# Shaping a nanobody against a PadR family regulator

The target is a DNA-binding transcriptional regulator of the PadR family from Streptosporangiales, or possibly one domain of it. The binding site combines helices near the start of the chain with a later helix and its leucine-rich tail.

Target sequence: MTDQMLSVLSVLLVCAGSEKGRYGQAIAAATALRTGTVYPILIRFERAGWVTSRWEERDDPSESRDSGALRKYYKLTPEGRERARDALTRREEELAKAVSSLRLVLPPGSVLGQ

Starting nanobody (VHH): EVQLVESGGGLVQAGGSLRLFCAASGFEVDATVMAWLRQAPGKRREWVALISYLGSTTYADSVKDRFTISRDNAKNTVSLQMNSLKPEDTAIYFCARIRSFGIALWGQGTQVTVSS

Here is the predicted structure of the unmutated complex.
Amino acid sequence: MTDQMLSVLSVLLVCAGSEKGRYGQAIAAATALRTGTVYPILIRFERAGWVTSRWEERDDPSESRDSGALRKYYKLTPEGRERARDALTRREEELAKAVSSLRLVLPPGSVLGQ
Amino acid sequence: EVQLVESGGGLVQAGGSLRLFCAASGFEVDATVMAWLRQAPGKRREWVALISYLGSTTYADSVKDRFTISRDNAKNTVSLQMNSLKPEDTAIYFCARIRSFGIALWGQGTQVTVSS
Repeated sequence: MTDQMLSVLSVLLVCAGSEKGRYGQAIAAATALRTGTVYPILIRFERAGWVTSRWEERDDPSESRDSGALRKYYKLTPEGRERARDALTRREEELAKAVSSLRLVLPPGSVLGQ
Repeated sequence: EVQLVESGGGLVQAGGSLRLFCAASGFEVDATVMAWLRQAPGKRREWVALISYLGSTTYADSVKDRFTISRDNAKNTVSLQMNSLKPEDTAIYFCARIRSFGIALWGQGTQVTVSS
């Protein structure tokens, strides 16, 4: 699982106690990923059964939302929550090992600030 | 724009304490792995402390029990509380966002000088 996929799962897991979930542009902002990266990840997770999506409801015709398109909200399924926790925990274990072994290494010639 | 800005560095007597702050913009600090690193003159850059997605923390042996990494999700900041400071803690301290066991982003750093 890539770091970009883990970042998306982390954002969804943080809001898992809320029933709303988050819409795609909010996930992109939270992760600092482009929407062109985020949406394919969300589609992959939805096909795997880890994520569900729903369109926001427009059931009050007296409310004016003419300027805004309906948002598609994403949240973790029960299986998706378990899979996200397992994947993030596994990454934490890998990082702890890398740190203990001094394997978390800056490449030679790395540029500061970026 | 994505940015990290460290602050709180300075001159402190050995045995003293100092708290560093890292303000993040353009992403949420709890959606990523965040770390503090340091580089002393003439030495390689080393990691100091790490806080992961779920909030678990890991420390370098040289700072364990003296330093505490934490984050404030409401303010979107990461902090490093440094207690019982020693002259060997003298370094430039950097806040970093970690990706794929590498540094994806870091700030300009903040100087910490511990006098004997």

All structures and binding effects described here come from computation, and none is an experimental measurement. Residues are numbered sequentially along each chain, without an antibody scheme, and belong to the binder unless marked as the target's. Each variant is compared with the parent sequence, the best design up to that point.

## 1. Ser52→Gly

Problem: Ser52 in CDR2 rests against target Glu92. What happens when glycine removes its side chain?

Solution: The predicted effect is positive, and this variant becomes the parent sequence. Gly52 hardly reaches target Glu92, but neighboring Tyr53 now packs against it, which may explain the gain.

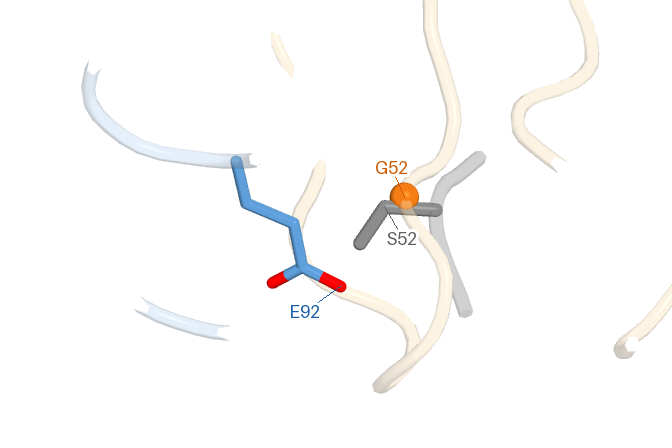
Ser52→Gly beside target Glu92, with the old side chain in gray, the new residue in orange and the target in blue. Throughout, dashed lines are the polar contacts of just the one model drawn; the text goes by what most predictions agree on, which may be fewer bonds.

## 2. Tyr53→Ile

Problem: Tyr53 in CDR2 contacts target Leu6, Ser10, Leu88, Arg91 and Glu92. How does isoleucine fare in its place?

Solution: Predicted affinity falls sharply, so the parent sequence stays. Ile53 keeps a backbone hydrogen bond to target Glu92 but packs only against target Ser10 and Leu88. Asp30 and Ala31 lose their hydrogen bonds to the target, and Leu37 leaves target Leu106. Isoleucine probably cannot span two helices as fully as the ring does.

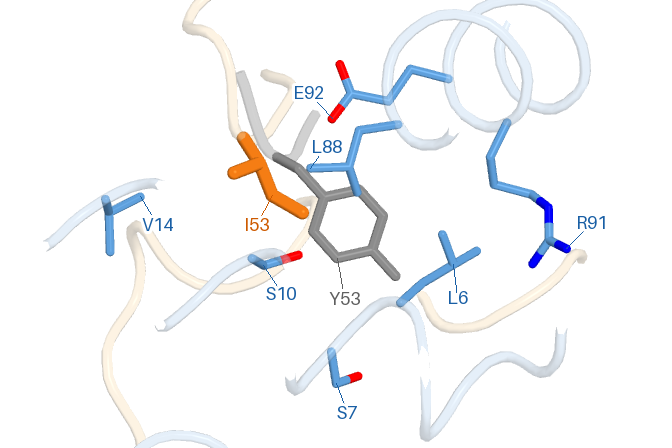
Tyr53→Ile among target Leu6, Ser10, Leu88, Arg91 and Glu92.

## 3. Phe27→Trp

Problem: Phe27 in CDR1 grazes the target from Ala29 to Ala32. What does a larger ring do?

Solution: Predicted affinity is about the same, and the substitution is not kept. Trp27 meets target Ala32 and Ala31 meets target Thr31, while Arg97 loses its hydrogen bond to that threonine and Tyr53 its packing against target Glu92. Gains and losses may cancel.

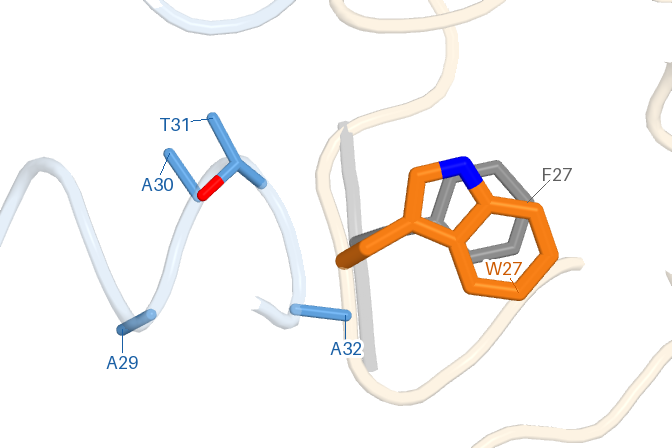
Phe27→Trp near target Ala29, Ala30, Thr31 and Ala32.

## 4. Glu28→Arg + Ile103→Phe

Problem: Glu28 in CDR1 forms a salt bridge with target Arg22, and packs and pairs backbones with target Ala30. Ile103 in CDR3 touches target Leu106. What follows from a charge reversal and an added ring?

Solution: The predicted effect is neutral, leaving the parent sequence in place. Arg28 loses the salt bridge but holds on to target Ala30. Phe103 only brushes target Pro107, which Trp106 now contacts. The salt bridge seems dispensable, though the substitutions could offset each other.

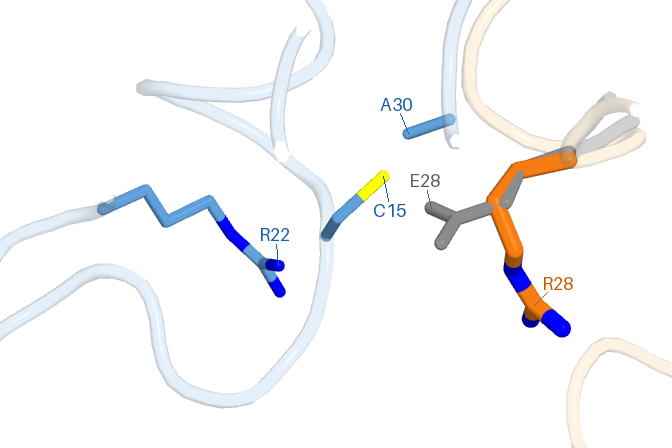
Glu28→Arg with target Cys15, Arg22 and Ala30.

## 5. Gly52→Lys + Ser100→Asp

Problem: Gly52 scarcely touches target Glu92, while Ser100 in CDR3 hydrogen-bonds to target Asp3. How do two new charges affect binding?

Solution: The pair is predicted to boost binding, and both are carried forward. Lys52 lies against target Glu92 and Leu95, a plausible home for a long, positively tipped chain. Asp100 packs against target Asp3 and bonds to its backbone despite their like charges. Tyr53 also gains a hydrogen bond to target Asp3, although it, Leu37 and Thr58 lose some packing. Neither substitution can be credited alone.

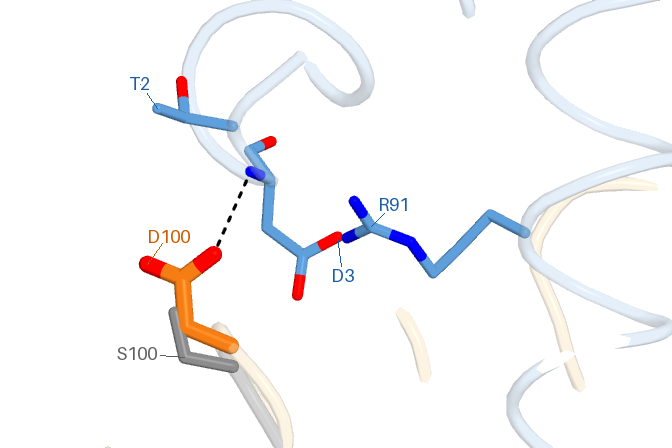
Ser100→Asp with target Thr2, Asp3 and Arg91.

## 6. Tyr53→Val + Phe101→Asp

Problem: Tyr53 bonds to target Asp3 and Glu92 and touches target Leu6, Leu88 and Arg91. Phe101 in CDR3 lies along target Arg91, Glu94, Leu95 and Ala98. What if both rings are replaced?

Solution: The variant is less likely to bind, by the model, and is set aside. The nanobody shifts, with Val53 against target Ser10 and Glu92 and Asp101 lacking a lasting partner. CDR1 trades hydrogen bonds for new packing. Losing the rings, and placing an acid near target Glu94, may both contribute.

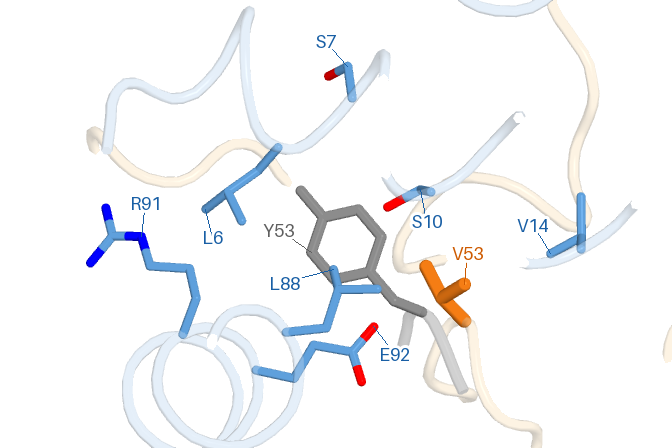
Tyr53→Val among target Leu6, Ser10, Leu88, Arg91 and Glu92.

## 7. Leu50→Phe

Problem: Leu50 in CDR2 sits against target Val99. How does an aromatic side chain compare?

Solution: The predicted effect is negative, so leucine stays. Phe50 touches target Leu95 as well as Val99, so the contacts do not explain the decline.

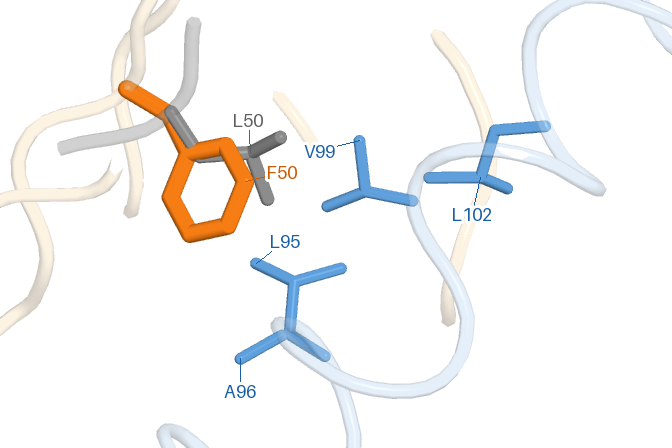
Leu50→Phe facing target Leu95, Ala96, Val99 and Leu102.

## 8. Ala31→Leu + Phe101→Tyr

Problem: The backbone of Ala31 in CDR1 bonds to target Ser7, and Phe101 covers the target helix around Leu95. What comes of enlarging both?

Solution: This is predicted to diminish binding greatly, and the variant is dropped. The model cannot place the nanobody reliably, leaving no contacts to interpret. Crowding is possible at either position, but the two cannot be separated.

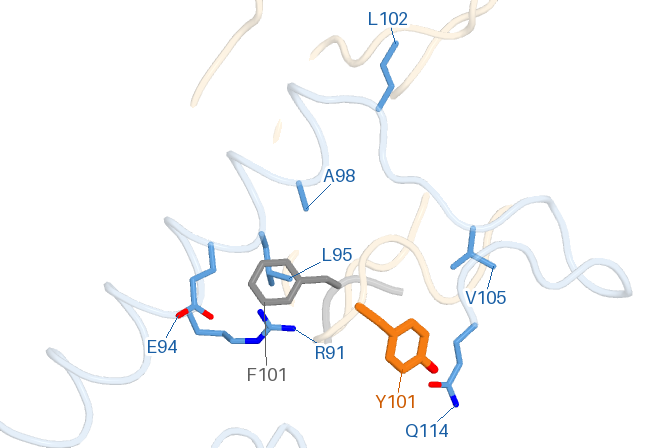
Phe101→Tyr with target residues including Arg91, Glu94, Leu95 and Ala98.

## 9. Phe27→Val + Arg97→Gln

Problem: Phe27 skims the target around Ala32, and Arg97 in CDR3 bonds to the backbone of target Thr31. What do shorter side chains change?

Solution: Predicted affinity holds roughly steady, and the parent sequence remains. Val27 packs against target Thr31 and Ala32, while Gln97 makes no stable contact. Trp47 moves from target Val99 to target Leu104, and Thr58 picks up the valine. The arginine's bond is apparently minor or compensated.

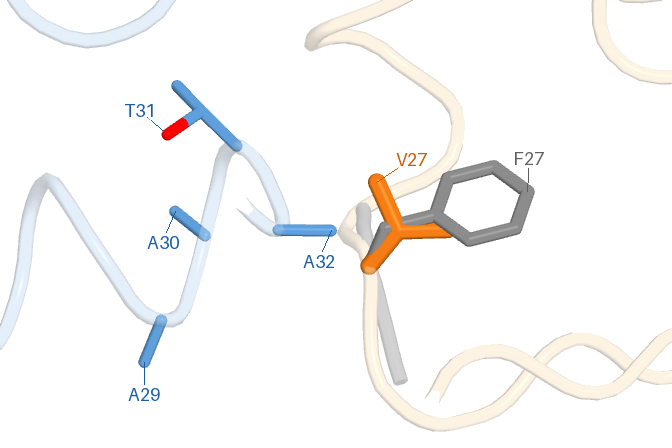
Phe27→Val near target Ala29, Ala30, Thr31 and Ala32.

## 10. Thr58→His + Gly102→Ala

Problem: Thr58 in CDR2 lightly touches target Ala96 and Val99, while Gly102 in CDR3 has no regular partner. What does added bulk do here?

Solution: Predicted affinity falls, and neither substitution is kept. His58 reaches target Val99 and Ala102 grazes target Arg103, but Tyr53 loses its hydrogen bond to target Asp3. That loss may outweigh the new packing, whichever substitution causes it.

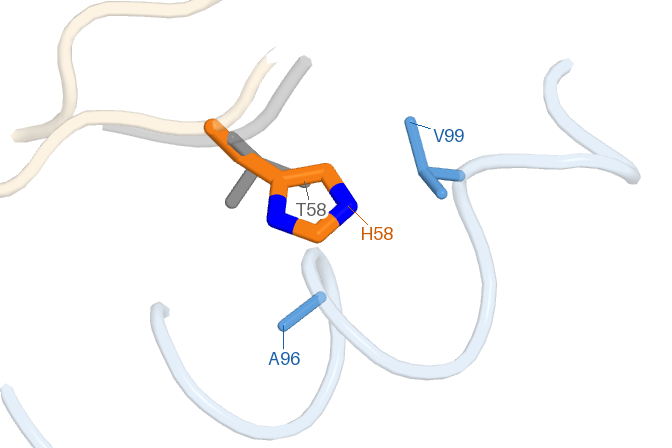
Thr58→His beside target Ala96 and Val99.

## 11. Asp30→Phe + Gly102→Gln

Problem: Asp30 in CDR1 bonds through its backbone to target Ser10, and Gly102 makes no persistent contact. How do a ring and a long amide fare?

Solution: Predicted affinity rises, making this the new parent sequence. Phe30 gives up the hydrogen bond and covers target Val11 and Val14, while Gln102 lies against target Arg103. Glu28 loses its salt bridge. Two valines plausibly suit a nonpolar ring better than an acid, but either substitution could drive the gain.

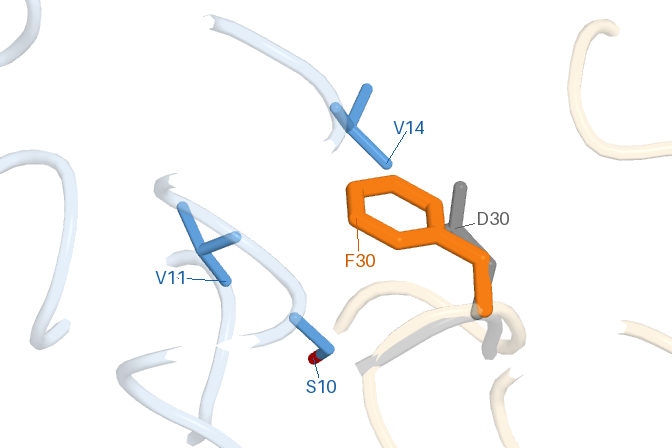
Asp30→Phe with target Ser10, Val11 and Val14.

## 12. Phe27→Leu + Phe101→Ile

Problem: Phe27 now rests on target Ala32. Phe101 contacts target Arg91, Glu94, Leu95 and Leu102, and pairs backbones with target Arg103. What if both become aliphatic?

Solution: The predicted effect is negative, and both phenylalanines stay. Leu27 adds target Thr31, but Ile101 retains only target Leu95 and Leu102. A salt bridge from Asp100 to target Arg91 disappears, as do hydrogen bonds from Arg45 and Tyr53 to the target backbone. Isoleucine's branching near the backbone may unsettle CDR3, though this pair cannot establish that.

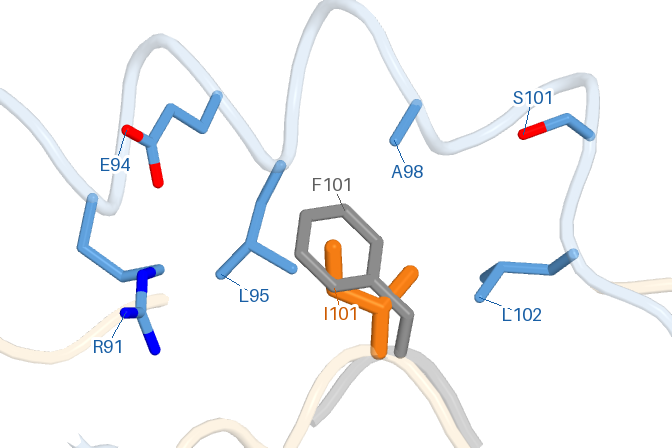
Phe101→Ile along target Arg91, Glu94, Leu95 and Leu102.

## 13. Phe30→Tyr

Problem: Phe30 covers target Val11 and Val14. What difference does a hydroxyl make?

Solution: The variant is about as likely to bind, by the model, and is not adopted. Tyr30 covers the same valines, suggesting that either ring serves. Elsewhere, some packing is gained while bonds to the backbone of target Arg103 and Leu104 are lost.

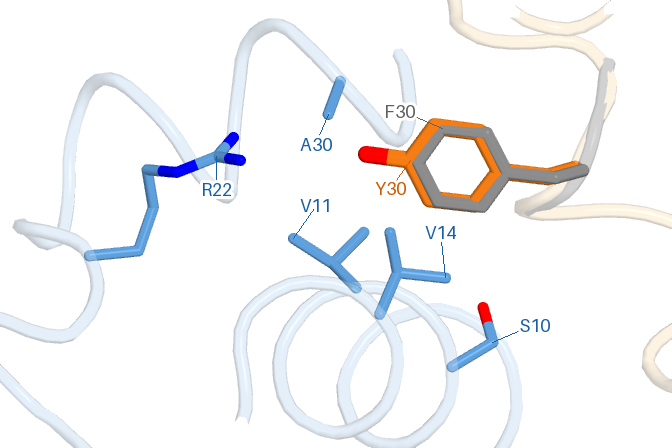
Phe30→Tyr with target Ser10, Val11, Val14, Arg22 and Ala30.

## 14. Phe101→Leu

Problem: Phe101 spans target Arg91, Glu94, Leu95 and Leu102. How does leucine do here?

Solution: Predicted affinity hardly moves, so the parent sequence stands. Leu101 keeps target Leu95 and Leu102 and the backbone bond to target Arg103. Its contacts with the charged residues go, as does the Asp100 salt bridge, so hydrophobic packing and backbone pairing probably matter more.

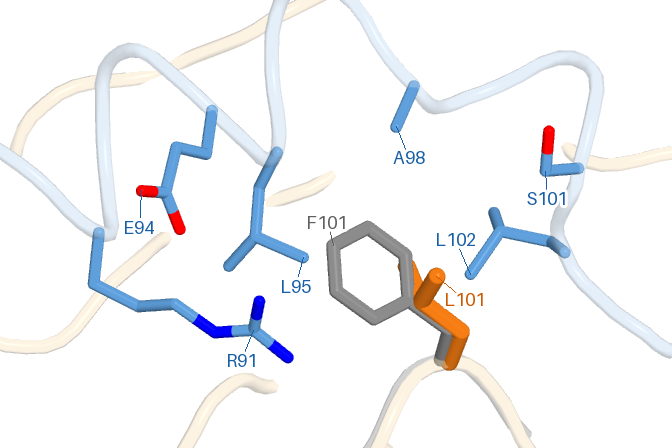
Phe101→Leu along target Arg91, Glu94, Leu95 and Leu102.

## 15. Thr32→Ser

Problem: Thr32 in CDR1 makes glancing contact with target Ser7. What happens without its methyl group?

Solution: The predicted effect is neutral, and threonine is retained. Ser32 has no consistent target contact, and the methyl presumably contributes little.

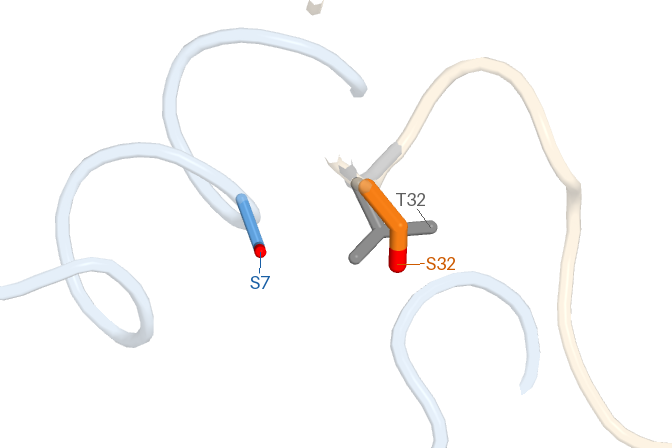
Thr32→Ser near target Ser7.

## 16. Leu54→Gly

Problem: Leu54 in CDR2 lies against target Leu88, Thr89 and Glu92, with a backbone hydrogen bond to the last. What does removing its side chain do?

Solution: The substitution is predicted to diminish binding severely and is discarded. Gly54 keeps only the hydrogen bond. Tyr53 loses its bond to the backbone of target Asp3, and Gln102 leaves target Arg103. Lost hydrophobic cover and a looser loop probably outweigh the packing gained by Leu50 and Phe101.

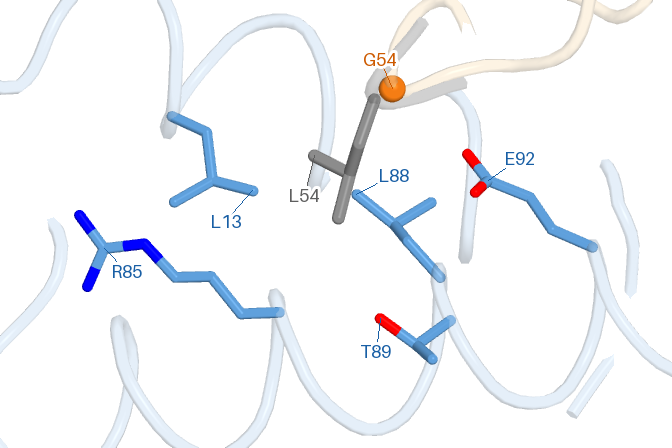
Leu54→Gly with target Leu13, Arg85, Leu88, Thr89 and Glu92.

## 17. Ile98→Lys + Phe101→Leu

Problem: Ile98 in CDR3 just reaches target Asp3 and Leu102, while Phe101 packs around target Leu95 and Leu102. How does Leu101 behave with a lysine nearby?

Solution: Predicted affinity falls, and the parent sequence is kept. Lys98 meets target Leu95, but Leu101 loses steady contact with the target. Leu37 and Arg45 also release target Leu104. Since Phe101→Leu alone is neutral, the lysine is the likely cause, at least in this pairing, perhaps by bringing charge into a nonpolar patch.

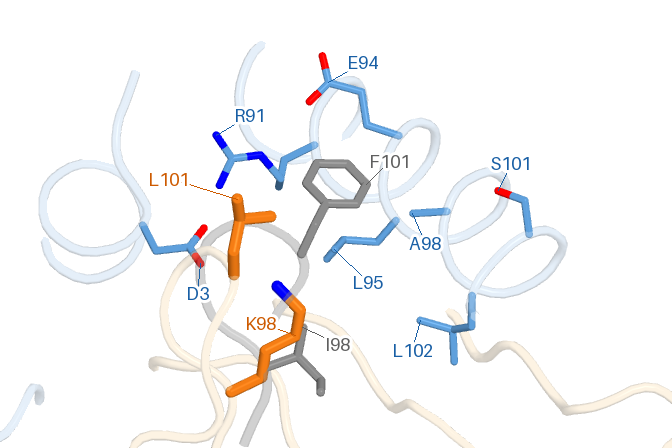
Ile98→Lys + Phe101→Leu with target Asp3, Arg91, Leu95 and Leu102.

## 18. Arg99→Ser

Problem: Arg99 in CDR3 brushes target Asp3, Gln4, Thr31 and Leu33. What does a small, uncharged residue change?

Solution: Predicted affinity is essentially unchanged, and arginine stays. Ser99 only grazes target Asp3. Leu50 and Phe101 gain contacts on the target helix while some with the tail are lost. The arginine appears to contribute little.

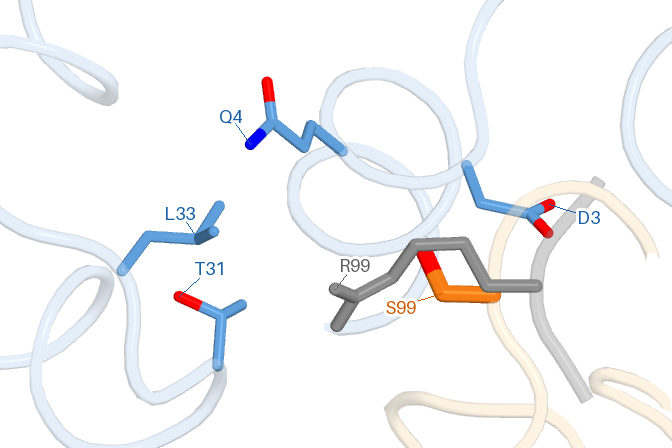
Arg99→Ser with target Asp3, Gln4, Thr31 and Leu33.

## What the predictions favor

The best design overall carries Asp30→Phe + Ser52→Lys + Ser100→Asp + Gly102→Gln. By the model, it is far more likely to bind than the starting nanobody, and its interface is predicted with confidence.

Final sequence: EVQLVESGGGLVQAGGSLRLFCAASGFEVFATVMAWLRQAPGKRREWVALIKYLGSTTYADSVKDRFTISRDNAKNTVSLQMNSLKPEDTAIYFCARIRDFQIALWGQGTQVTVSS

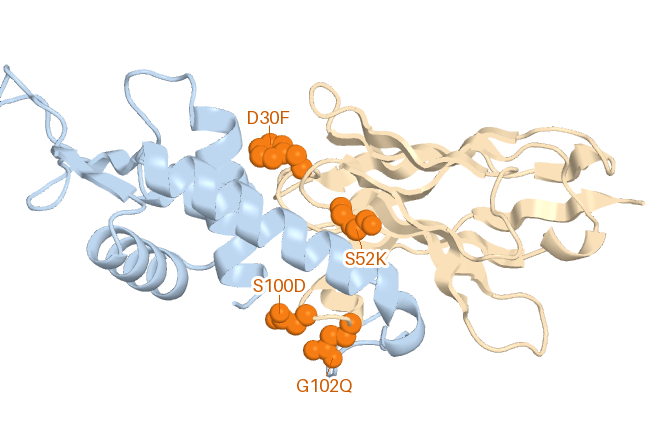
The final complex, with the target in pale blue, the binder in pale orange and side chains that differ from the start as orange spheres.

The clearest predicted anchors are in CDR2. Tyr53 bridges target Leu6 and Leu88 while bonding to target Asp3, and Leu54 covers target Leu88 and Thr89. In CDR3, position 101 favors phenylalanine or leucine against target Leu95 and Leu102, with its backbone paired to target Arg103. In CDR1, either phenylalanine or tyrosine at position 30 suits target Val11 and Val14. Lys52 with Asp100, and Phe30 with Gln102, are favored as pairs. Framework residues Leu37, Arg45, Trp47 and Trp106 contact the target's tail, although no variant tests them.

Positions 27, 32 and 99 tolerate the single substitutions tried. The predictions argue against replacing Tyr53 with a smaller branched residue, stripping the side chain from Leu54 or putting phenylalanine at position 50. Less certainly, because these come in pairs, they also disfavor lysine at 98, histidine at 58 with alanine at 102, and aspartate, isoleucine or tyrosine at 101.